The chosen site on TsaE, a tRNA threonylcarbamoyladenosine biosynthesis protein from candidate-phyla bacteria, posed a mixed chemical problem. A strand offered backbone groups for hydrogen bonding, while the adjoining loop and helix interspersed hydrophobic side chains with charged ones. A binder had to cover the nonpolar surface without depriving the polar groups of partners. All structures and binding effects described here were model predictions, and experiments might show otherwise.

Target sequence: MQRQWRSEREEDTEAAGAIIGQRLKGGEVVELRSDVGGGKTVFTRGLARGAGSTDTVASPTFTITKQYTVPDGRAVQQIVHADMYRLQDPGIMRHELADAVDADTVLVVEWADNIRGVLPDERLVVEIVPNADGSRTIHCEAPDSLQYVLEESS

Starting 90-residue minibinder: HRRYRKTVTIENRDDPNKELELELDLDAGVDSEEEVNAIIDEVVDAAKKHGADVKVGAMLMEINDLHVLIVVVKIDGELWRVEIVFEEIN

Folding the sequences together gives this model.
């Protein structure tokens, strides 16, 4: 399933993130591809806000807890933003990526061509592409198991 | 020029009874790609004193106000996890 937004300004990118964030259930992996500076941070901030955070991604109000105590039914307790470095052996980081994914966590991984083989097939792919006129296109692709994230039903 | 308290944990992925001692200076922070790569280079250089074939992979995670750098070194086929927690000091 695919969904697309045109973003004329920073708040449009954040709003797209918030739409997706509102639909997250926890345990999702989001591959984030962006050639445009600041776009991934703005999108991730939107994602966190949509999932229930009132803070920035760098300082979210969500704290890691082992207890199942979210009173308003929010399933996402944590957004982990991960950057991969220096992958010299296929799968050397496979266990670390698996450990970072949890039923109450959303893992946002920035695009690196050499890590696509270690990411699960069941992932949301978000690409932020600059247009010639200075606007951006936000393209989202979900497998069948994650189509609930992109459905337009209100 | 952020200042960090740094906490290092080194563990074998498969055998918690195995120990590895790495001599790490850790002067760099995690405020740039160059600084992160300098830390990874230091871990790799230290690991090369313990084996002939060293491979590396690393992941920088950001959780609240903490940065966690996971450096996995494969030393002669054996996987070691070097976790470095960076806590900013005001």
């Amino acid at each position: 399933m695919q969904r697309q937004w045109r973003s004329e300004r920073e708040e449009d990118t954040e709003a797209a993130g918030a739409i997706i964030g509102q639909r997250l259930k926890g345990g999702e992996v989001v591959e984030l591809r962006s050639d445009v500076g600041g776009g991934k941070t703005v999108f991730t901030r939107g994602l966190a806000r949509g999932a229930g955070s009132t803070d920035t991604v760098a300082s979210p109000t969500f704290t890691i807890t082992k207890q199942y105590t979210v009173p308003d039914g929010r399933a996402v307790q944590q957004i982990v933003h991960a950057d991969m470095y220096r992958l010299q052996d296929p799968g050397i980081m496979r266990h670390e990526l698996a450990d970072a994914v949890d039923a109450d966590t959303v893992l946002v991984v920035e695009w690196a061509d050499n890590i696509r083989g270690v990411l699960p097939d069941e992932r949301l792919v978000v690409e932020i592409v600059p247009n010639a006129d200075g606007s951006r296109t936000i393209h989202c692709e979900a497998p069948d198991s994650l189509q609930y994230v992109l459905e337009e039903s209100s | 020029h952020r200042r960090y308290r740094k906490t290092v944990t080194i563990e074998n992925r498969d055998d918690p009874n195995k120990e590895l001692e790495l001599e790490l200076d850790l002067d760099a922070g995690v405020d740039s790609e160059e600084e992160v790569n300098a830390i990874i280079d230091e871990v790799v250089d230290a690991a090369k004193k313990h084996g002939a074939d060293v491979k590396v992979g690393a992941m920088l995670m950001e959780i609240n106000d903490l940065h966690v750098l996971i450096v996995v070194v494969k030393i002669d086929g054996e996987l070691w996890r070097v976790e470095i927690v960076f806590e900013e000091i005001n």

Initially, the binder's second strand paired with the target backbone at His81, Asp83, Tyr85 and Gln88. Its first helix lay against target Tyr85 and Arg86, and its sheet met the target helix around Glu96. Each round mutated the best design so far, called the parent.

## Round 1: Ala38→Glu

Ala38, in the binder's first helix, had no persistent contact with the target. In this model, Ala38→Glu appeared to leave binding no better or worse, and the parent was retained. The glutamate also found no partner, which probably explained its neutrality.

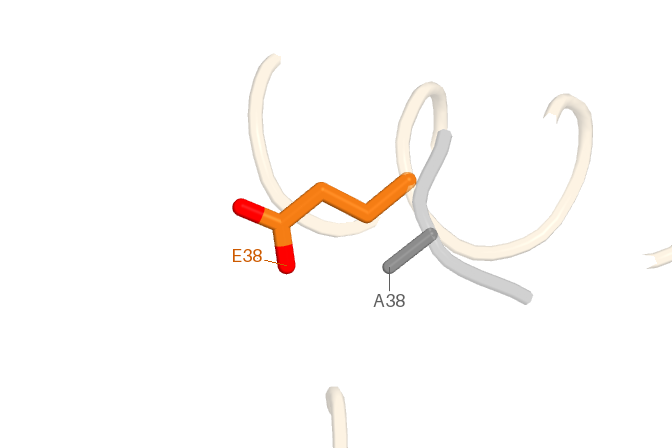
Binder Ala38→Glu, with the old side chain gray and the new one orange; target residues, blue in close-ups, were too distant to draw here. Throughout, dashed lines are the polar contacts of just the one model drawn; the text counts only contacts that most of the models share.

## Round 2: Glu62→Gln

Glu62, in the binder's second strand, made a backbone hydrogen bond with target His81. Glu62→Gln left predicted binding essentially unchanged and was not adopted. Glutamine kept the bond, as might be expected of an interaction between main-chain atoms.

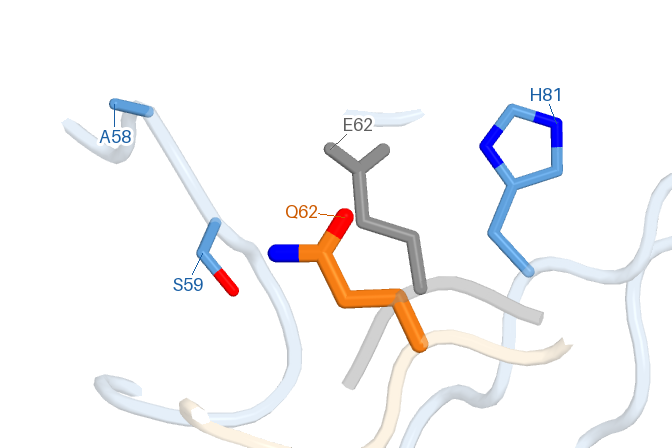
Binder Glu62→Gln beside target Ala58, Ser59 and His81.

## Round 3: Glu33→Tyr

Glu33, in the binder's first helix, rested against target Tyr85. The Glu33→Tyr variant showed a large gain in predicted affinity and became the parent. Tyrosine kept that contact, extended to target Ala112 and Asp113, and hydrogen-bonded to Asp113. Its ring probably covered more surface, while its hydroxyl could donate a bond to a carboxylate that glutamate would tend to repel.

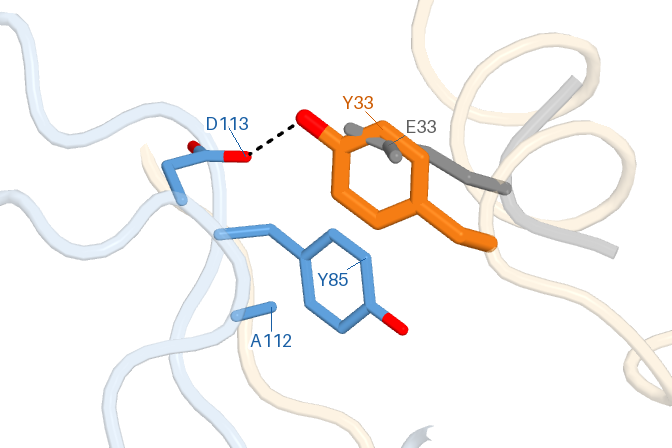
Binder Glu33→Tyr with target Tyr85, Ala112 and Asp113.

## Round 4: Asn64→Asp

Asn64 sat in a binder loop without a regular target partner. Asn64→Asp appeared to make the modelled binding much worse and was discarded. Aspartate only grazed target Gln67 and Gln78, while binder Tyr33 lost its packing against target Ala112. The added charge may have shifted how the binder sat.

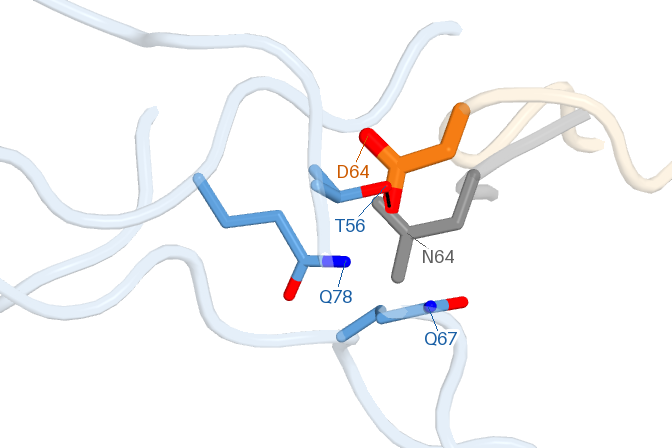
Binder Asn64→Asp near target Thr56, Gln67 and Gln78, with the parent overlaid on the new pose.

## Round 5: Val30→Phe/Glu62→Gln/His67→Phe

Neither Val30, in a binder loop, nor His67, in its third strand, consistently reached the target. In this parent, Glu62 only brushed target Gln67 and His81. The three mutations greatly weakened predicted binding, so the parent stood.

Phe30 grazed target Phe62, Gln62 met target Lys66, and Phe67 lay against target Ile64, but Tyr33 no longer packed against target Asp113. The new contacts may have come at the expense of better ones, though no single mutation could be blamed.

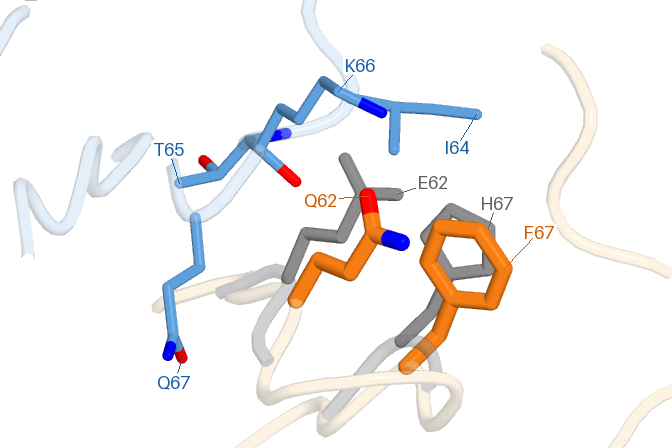
Binder Glu62→Gln/His67→Phe with target Ile64, Thr65, Lys66 and Gln67.

## Round 6: Tyr33→Glu/Ala52→Asp/Asn64→Asp

Binder Tyr33 engaged target Tyr85, Ala112 and Asp113, whereas the binder's loop residues Ala52 and Asn64 had no lasting contacts. The variant suffered a large loss of predicted affinity and was dropped. Glu33 retained only target Tyr85, and neither aspartate found a partner. The result agreed with rounds 3 and 4, while the effect of Asp52 remained unknown.

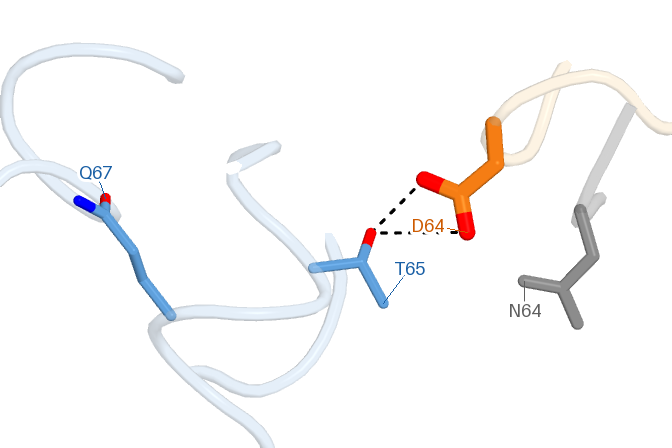
Binder Asn64→Asp beside target Thr65 and Gln67.

## Round 7: Arg13→Glu/Tyr33→Met/Glu62→Leu

Arg13, in a binder loop, leaned on target His95 and formed salt bridges with target Glu96 and Asp99. Tyr33 spanned target Tyr85, Ala112 and Asp113, and Glu62 made only glancing contacts. In the model, this combination left the binder much worse at binding, and it was rejected.

Glu13 placed a negative charge near target Glu96, Met33 merely skimmed target Phe62 and Tyr85, and Leu62 met target Ile64. Binder Asn37 also lost its hydrogen bond to target Arg86. Charge repulsion and removal of the ring plausibly both contributed.

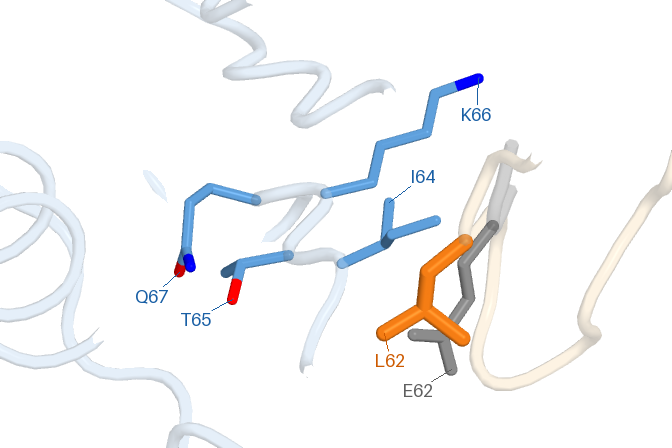
Binder Glu62→Leu with target Ile64, Thr65, Lys66 and Gln67.

## Round 8: Ile40→Thr/Ile63→Tyr/Arg81→Lys

On the binder, helical Ile40 packed against target Tyr85 and Arg86, second-strand Ile63 touched target Gln67, and fourth-strand Arg81 formed a salt bridge with target Glu96. Together the mutations sharply weakened computed binding and were not kept.

Thr40 hydrogen-bonded to target Tyr85, Tyr63 reached target Val80, and Lys81 preserved the salt bridge. However, Tyr33 lost its packing against target Ala112 and Asp113, suggesting that a new polar bond did not compensate for a poorer fit of the helix.

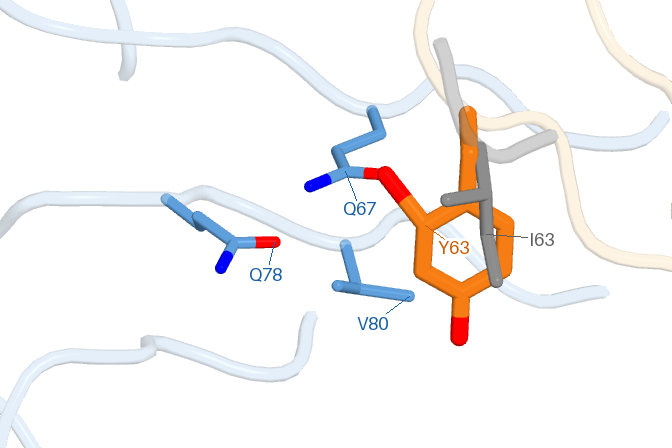
Binder Ile63→Tyr with target Gln67, Gln78 and Val80.

## Round 9: Val30→Phe

Binder Val30, which lay outside the interface, was now mutated alone. Val30→Phe gave a large predicted affinity loss, and the parent remained. Phenylalanine made no stable target contact either, so the contacts did not explain the result.

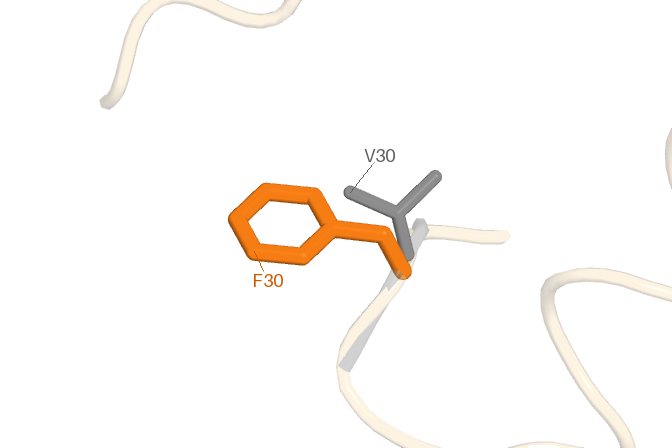
Binder Val30→Phe, with no target residue near enough to draw.

## Round 10: Val72→Arg

Val72, in the binder's third strand, nestled against target Ile92, Met93 and Glu96. In this model, Val72→Arg appeared to make binding far worse, and it was set aside. Arginine kept those contacts and added a salt bridge to target Glu96, but binder Arg13 and Lys55 lost their packing against target His95 and Gln88, respectively. A long, charged side chain probably suited this partly hydrophobic patch poorly, especially as binder Arg13 and Arg81 already paired with the same glutamate.

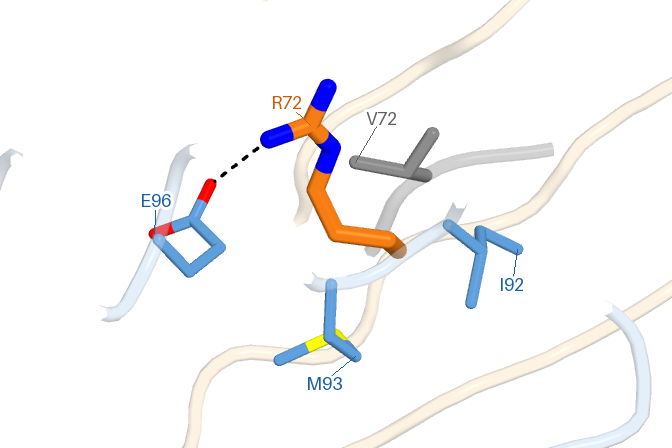
Binder Val72→Arg with target Ile92, Met93 and Glu96.

## Round 11: Arg13→Tyr/Asn37→Glu/Leu60→Lys

Binder Arg13 paired with target Glu96 and Asp99, helical Asn37 hydrogen-bonded to target Arg86, and second-strand Leu60 shared a backbone bond with target Asp83. These mutations were predicted to weaken binding greatly and were discarded.

Tyr13 hydrogen-bonded to target Glu96, Glu37 formed a salt bridge with target Arg86, and Lys60 kept the backbone bond. Losing the Arg13 salt bridges, along with part of the packing by Tyr33, may have outweighed the additions.

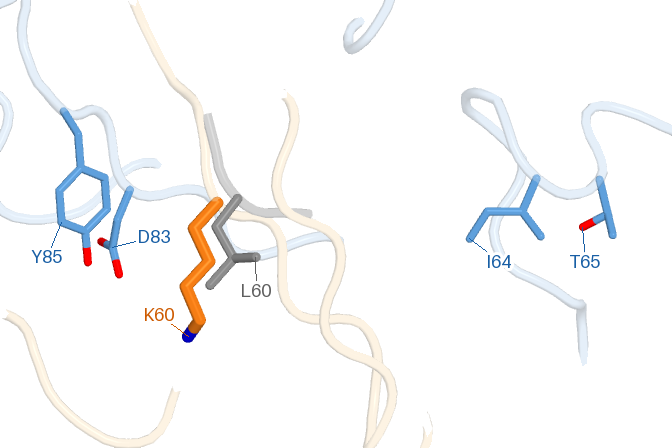
Binder Leu60→Lys with target Ile64, Thr65, Asp83 and Tyr85.

## Round 12: Ile40→Ser

Binder Ile40 lay against target Tyr85 and Arg86. The Ile40→Ser variant showed a steep fall in predicted affinity and was rejected. The model could not place this binder reliably, so no new contacts could be assigned. Small, polar serine presumably lacked the nonpolar bulk that had seated the helix.

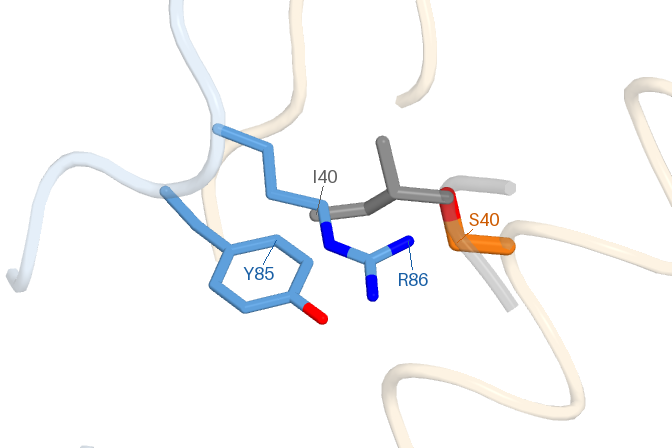
Binder Ile40→Ser with target Tyr85 and Arg86.

## Round 13: Val30→Phe/Asp31→Glu/Glu62→Gln

The binder's loop residues Val30 and Asp31 had no persistent partners, and Glu62 brushed target Gln67 and His81. In this model, the combination appeared to leave the binder better at binding, and all three mutations entered the parent.

Phe30 and Glu31 stayed off the interface, but Gln62 restored the backbone bond with target His81, and Ile63 packed against target Gln78 and Val80. Closer strand pairing was a plausible cause. The contacts did not reveal why Phe30, so costly alone, was tolerated here.

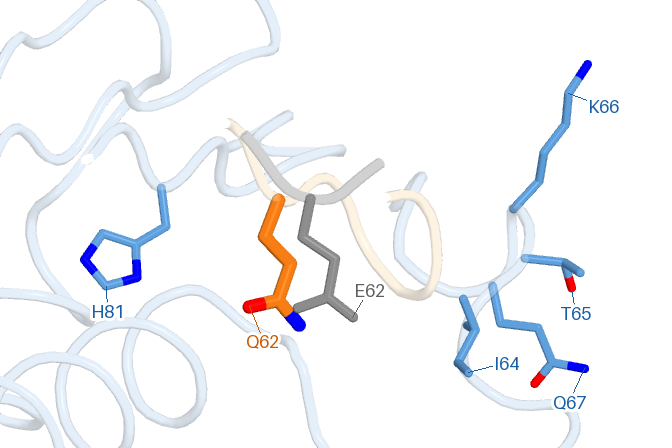
Binder Glu62→Gln with target Ile64, Thr65, Lys66, Gln67 and His81.

## Round 14: Gln62→Glu

Binder Gln62 held the backbone bond with target His81. Reversion to glutamate weakened predicted binding, so glutamine stayed. Glu62 only skimmed target Ile64 and His81, and Ile63 lost its packing against target Gln78 and Val80. The neutral amide thus seemed to support strand pairing in this parent, although it had offered no advantage in round 2, when glutamate already made the bond.

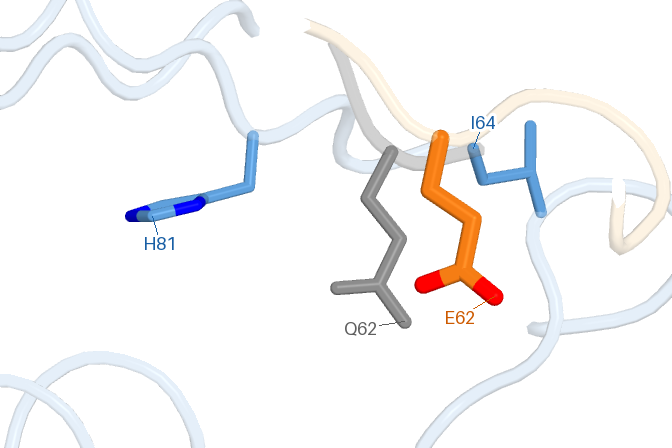
Binder Gln62→Glu with target Ile64 and His81.

## Round 15: Asp27→Ser/Ala38→Glu/Asn64→Asp

On the binder, loop Asp27 and helical Ala38 lacked regular partners, while Asn64 now grazed target Ile64. The variant showed a large loss of computed affinity and was dropped. Ser27 and Glu38 remained unengaged, Asp64 formed a backbone-mediated hydrogen bond with target Gln67, and binder Met59 lost contact with target Leu97. Rounds 1 and 4 made Asp64 the likeliest cause.

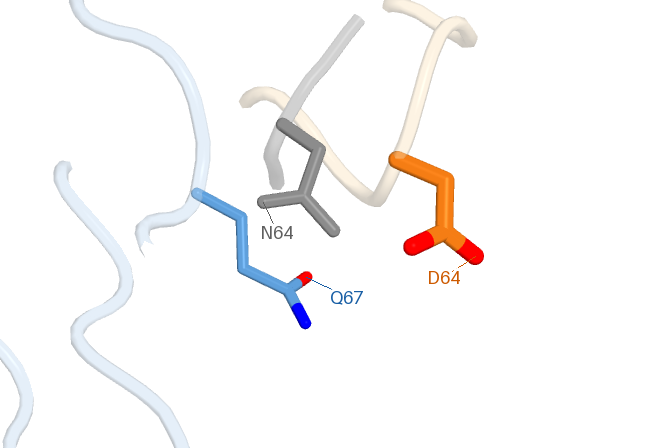
Binder Asn64→Asp near target Gln67, with the parent overlaid on the new pose.

## Round 16: Asp27→Ser/Asn64→Asp/His67→Phe

Of these binder residues, only Asn64 reached the target, lightly touching its Ile64. The mutations greatly weakened predicted binding, leaving the parent in place. Asp64 again bonded to target Gln67, and Phe67 met target Ile64. However, the hydrogen bonds from Tyr33 to target Asp113 and from Gln62 to target His81 disappeared, suggesting a widely disturbed interface.

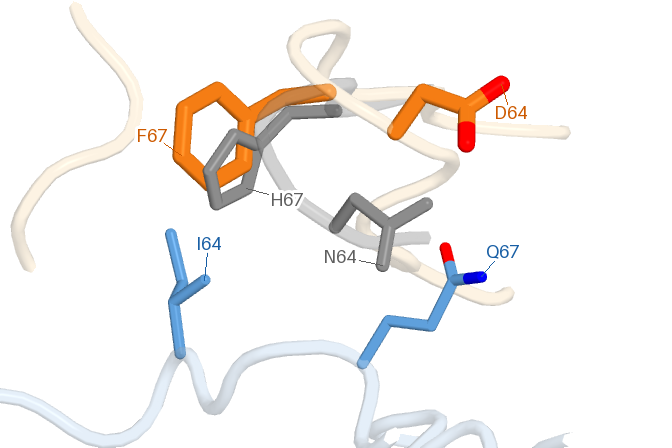
Binder Asn64→Asp/His67→Phe near target Ile64 and Gln67, with the parent overlaid on the new pose.

## Round 17: Lys18→Ala/Asn64→Asp/Lys74→Ala

Lys18, in a binder loop, had no stable partner, Asn64 brushed target Ile64, and third-strand Lys74 formed a salt bridge with target Asp89. In the model, the variant appeared far worse at binding and was not adopted. Ala18 and Asp64 made no lasting contacts, Ala74 scarcely reached target Ile92, and Tyr33 lost its hold on target Asp113. The missing salt bridge may have compounded the effect of Asp64.

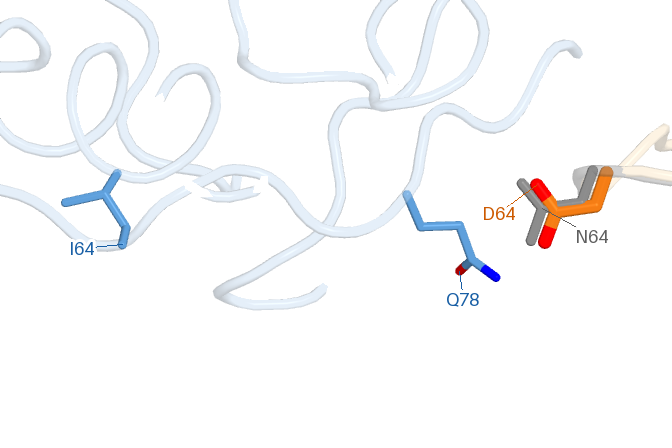
Binder Asn64→Asp with target Ile64 and Gln78.

## The resulting design

The best design came from round 13. It carried Val30→Phe/Asp31→Glu/Glu33→Tyr/Glu62→Gln and was predicted to bind far better than the start, with a confidently modelled interface.

Final sequence: HRRYRKTVTIENRDDPNKELELELDLDAGFESYEEVNAIIDEVVDAAKKHGADVKVGAMLMQINDLHVLIVVVKIDGELWRVEIVFEEIN

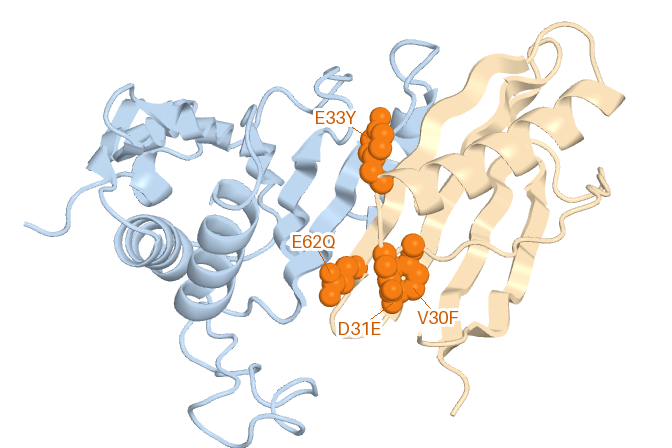
The final complex, with the target pale blue, the binder pale orange and the side chains changed from the start as orange spheres.

The predictions favored a binder whose second strand paired with the target backbone through Val56, Ala58, Leu60 and Gln62, with glutamine preferred over glutamate in the final context. On the binder's helix, they favored tyrosine at position 33, reaching from target Tyr85 to Asp113, and hydrophobic bulk at position 40. Against the target helix, they preferred compact, nonpolar Val72. The best design also kept positive side chains at binder positions 13, 74 and 81, facing the acidic group of target Asp89, Glu96 and Asp99, although none was tested alone.

The predictions disfavored serine at binder position 40, arginine at 72, phenylalanine at 30 on its own, and aspartate at 64 in every combination tried. An added salt bridge or hydrogen bond generally did not help when existing packing was lost with it.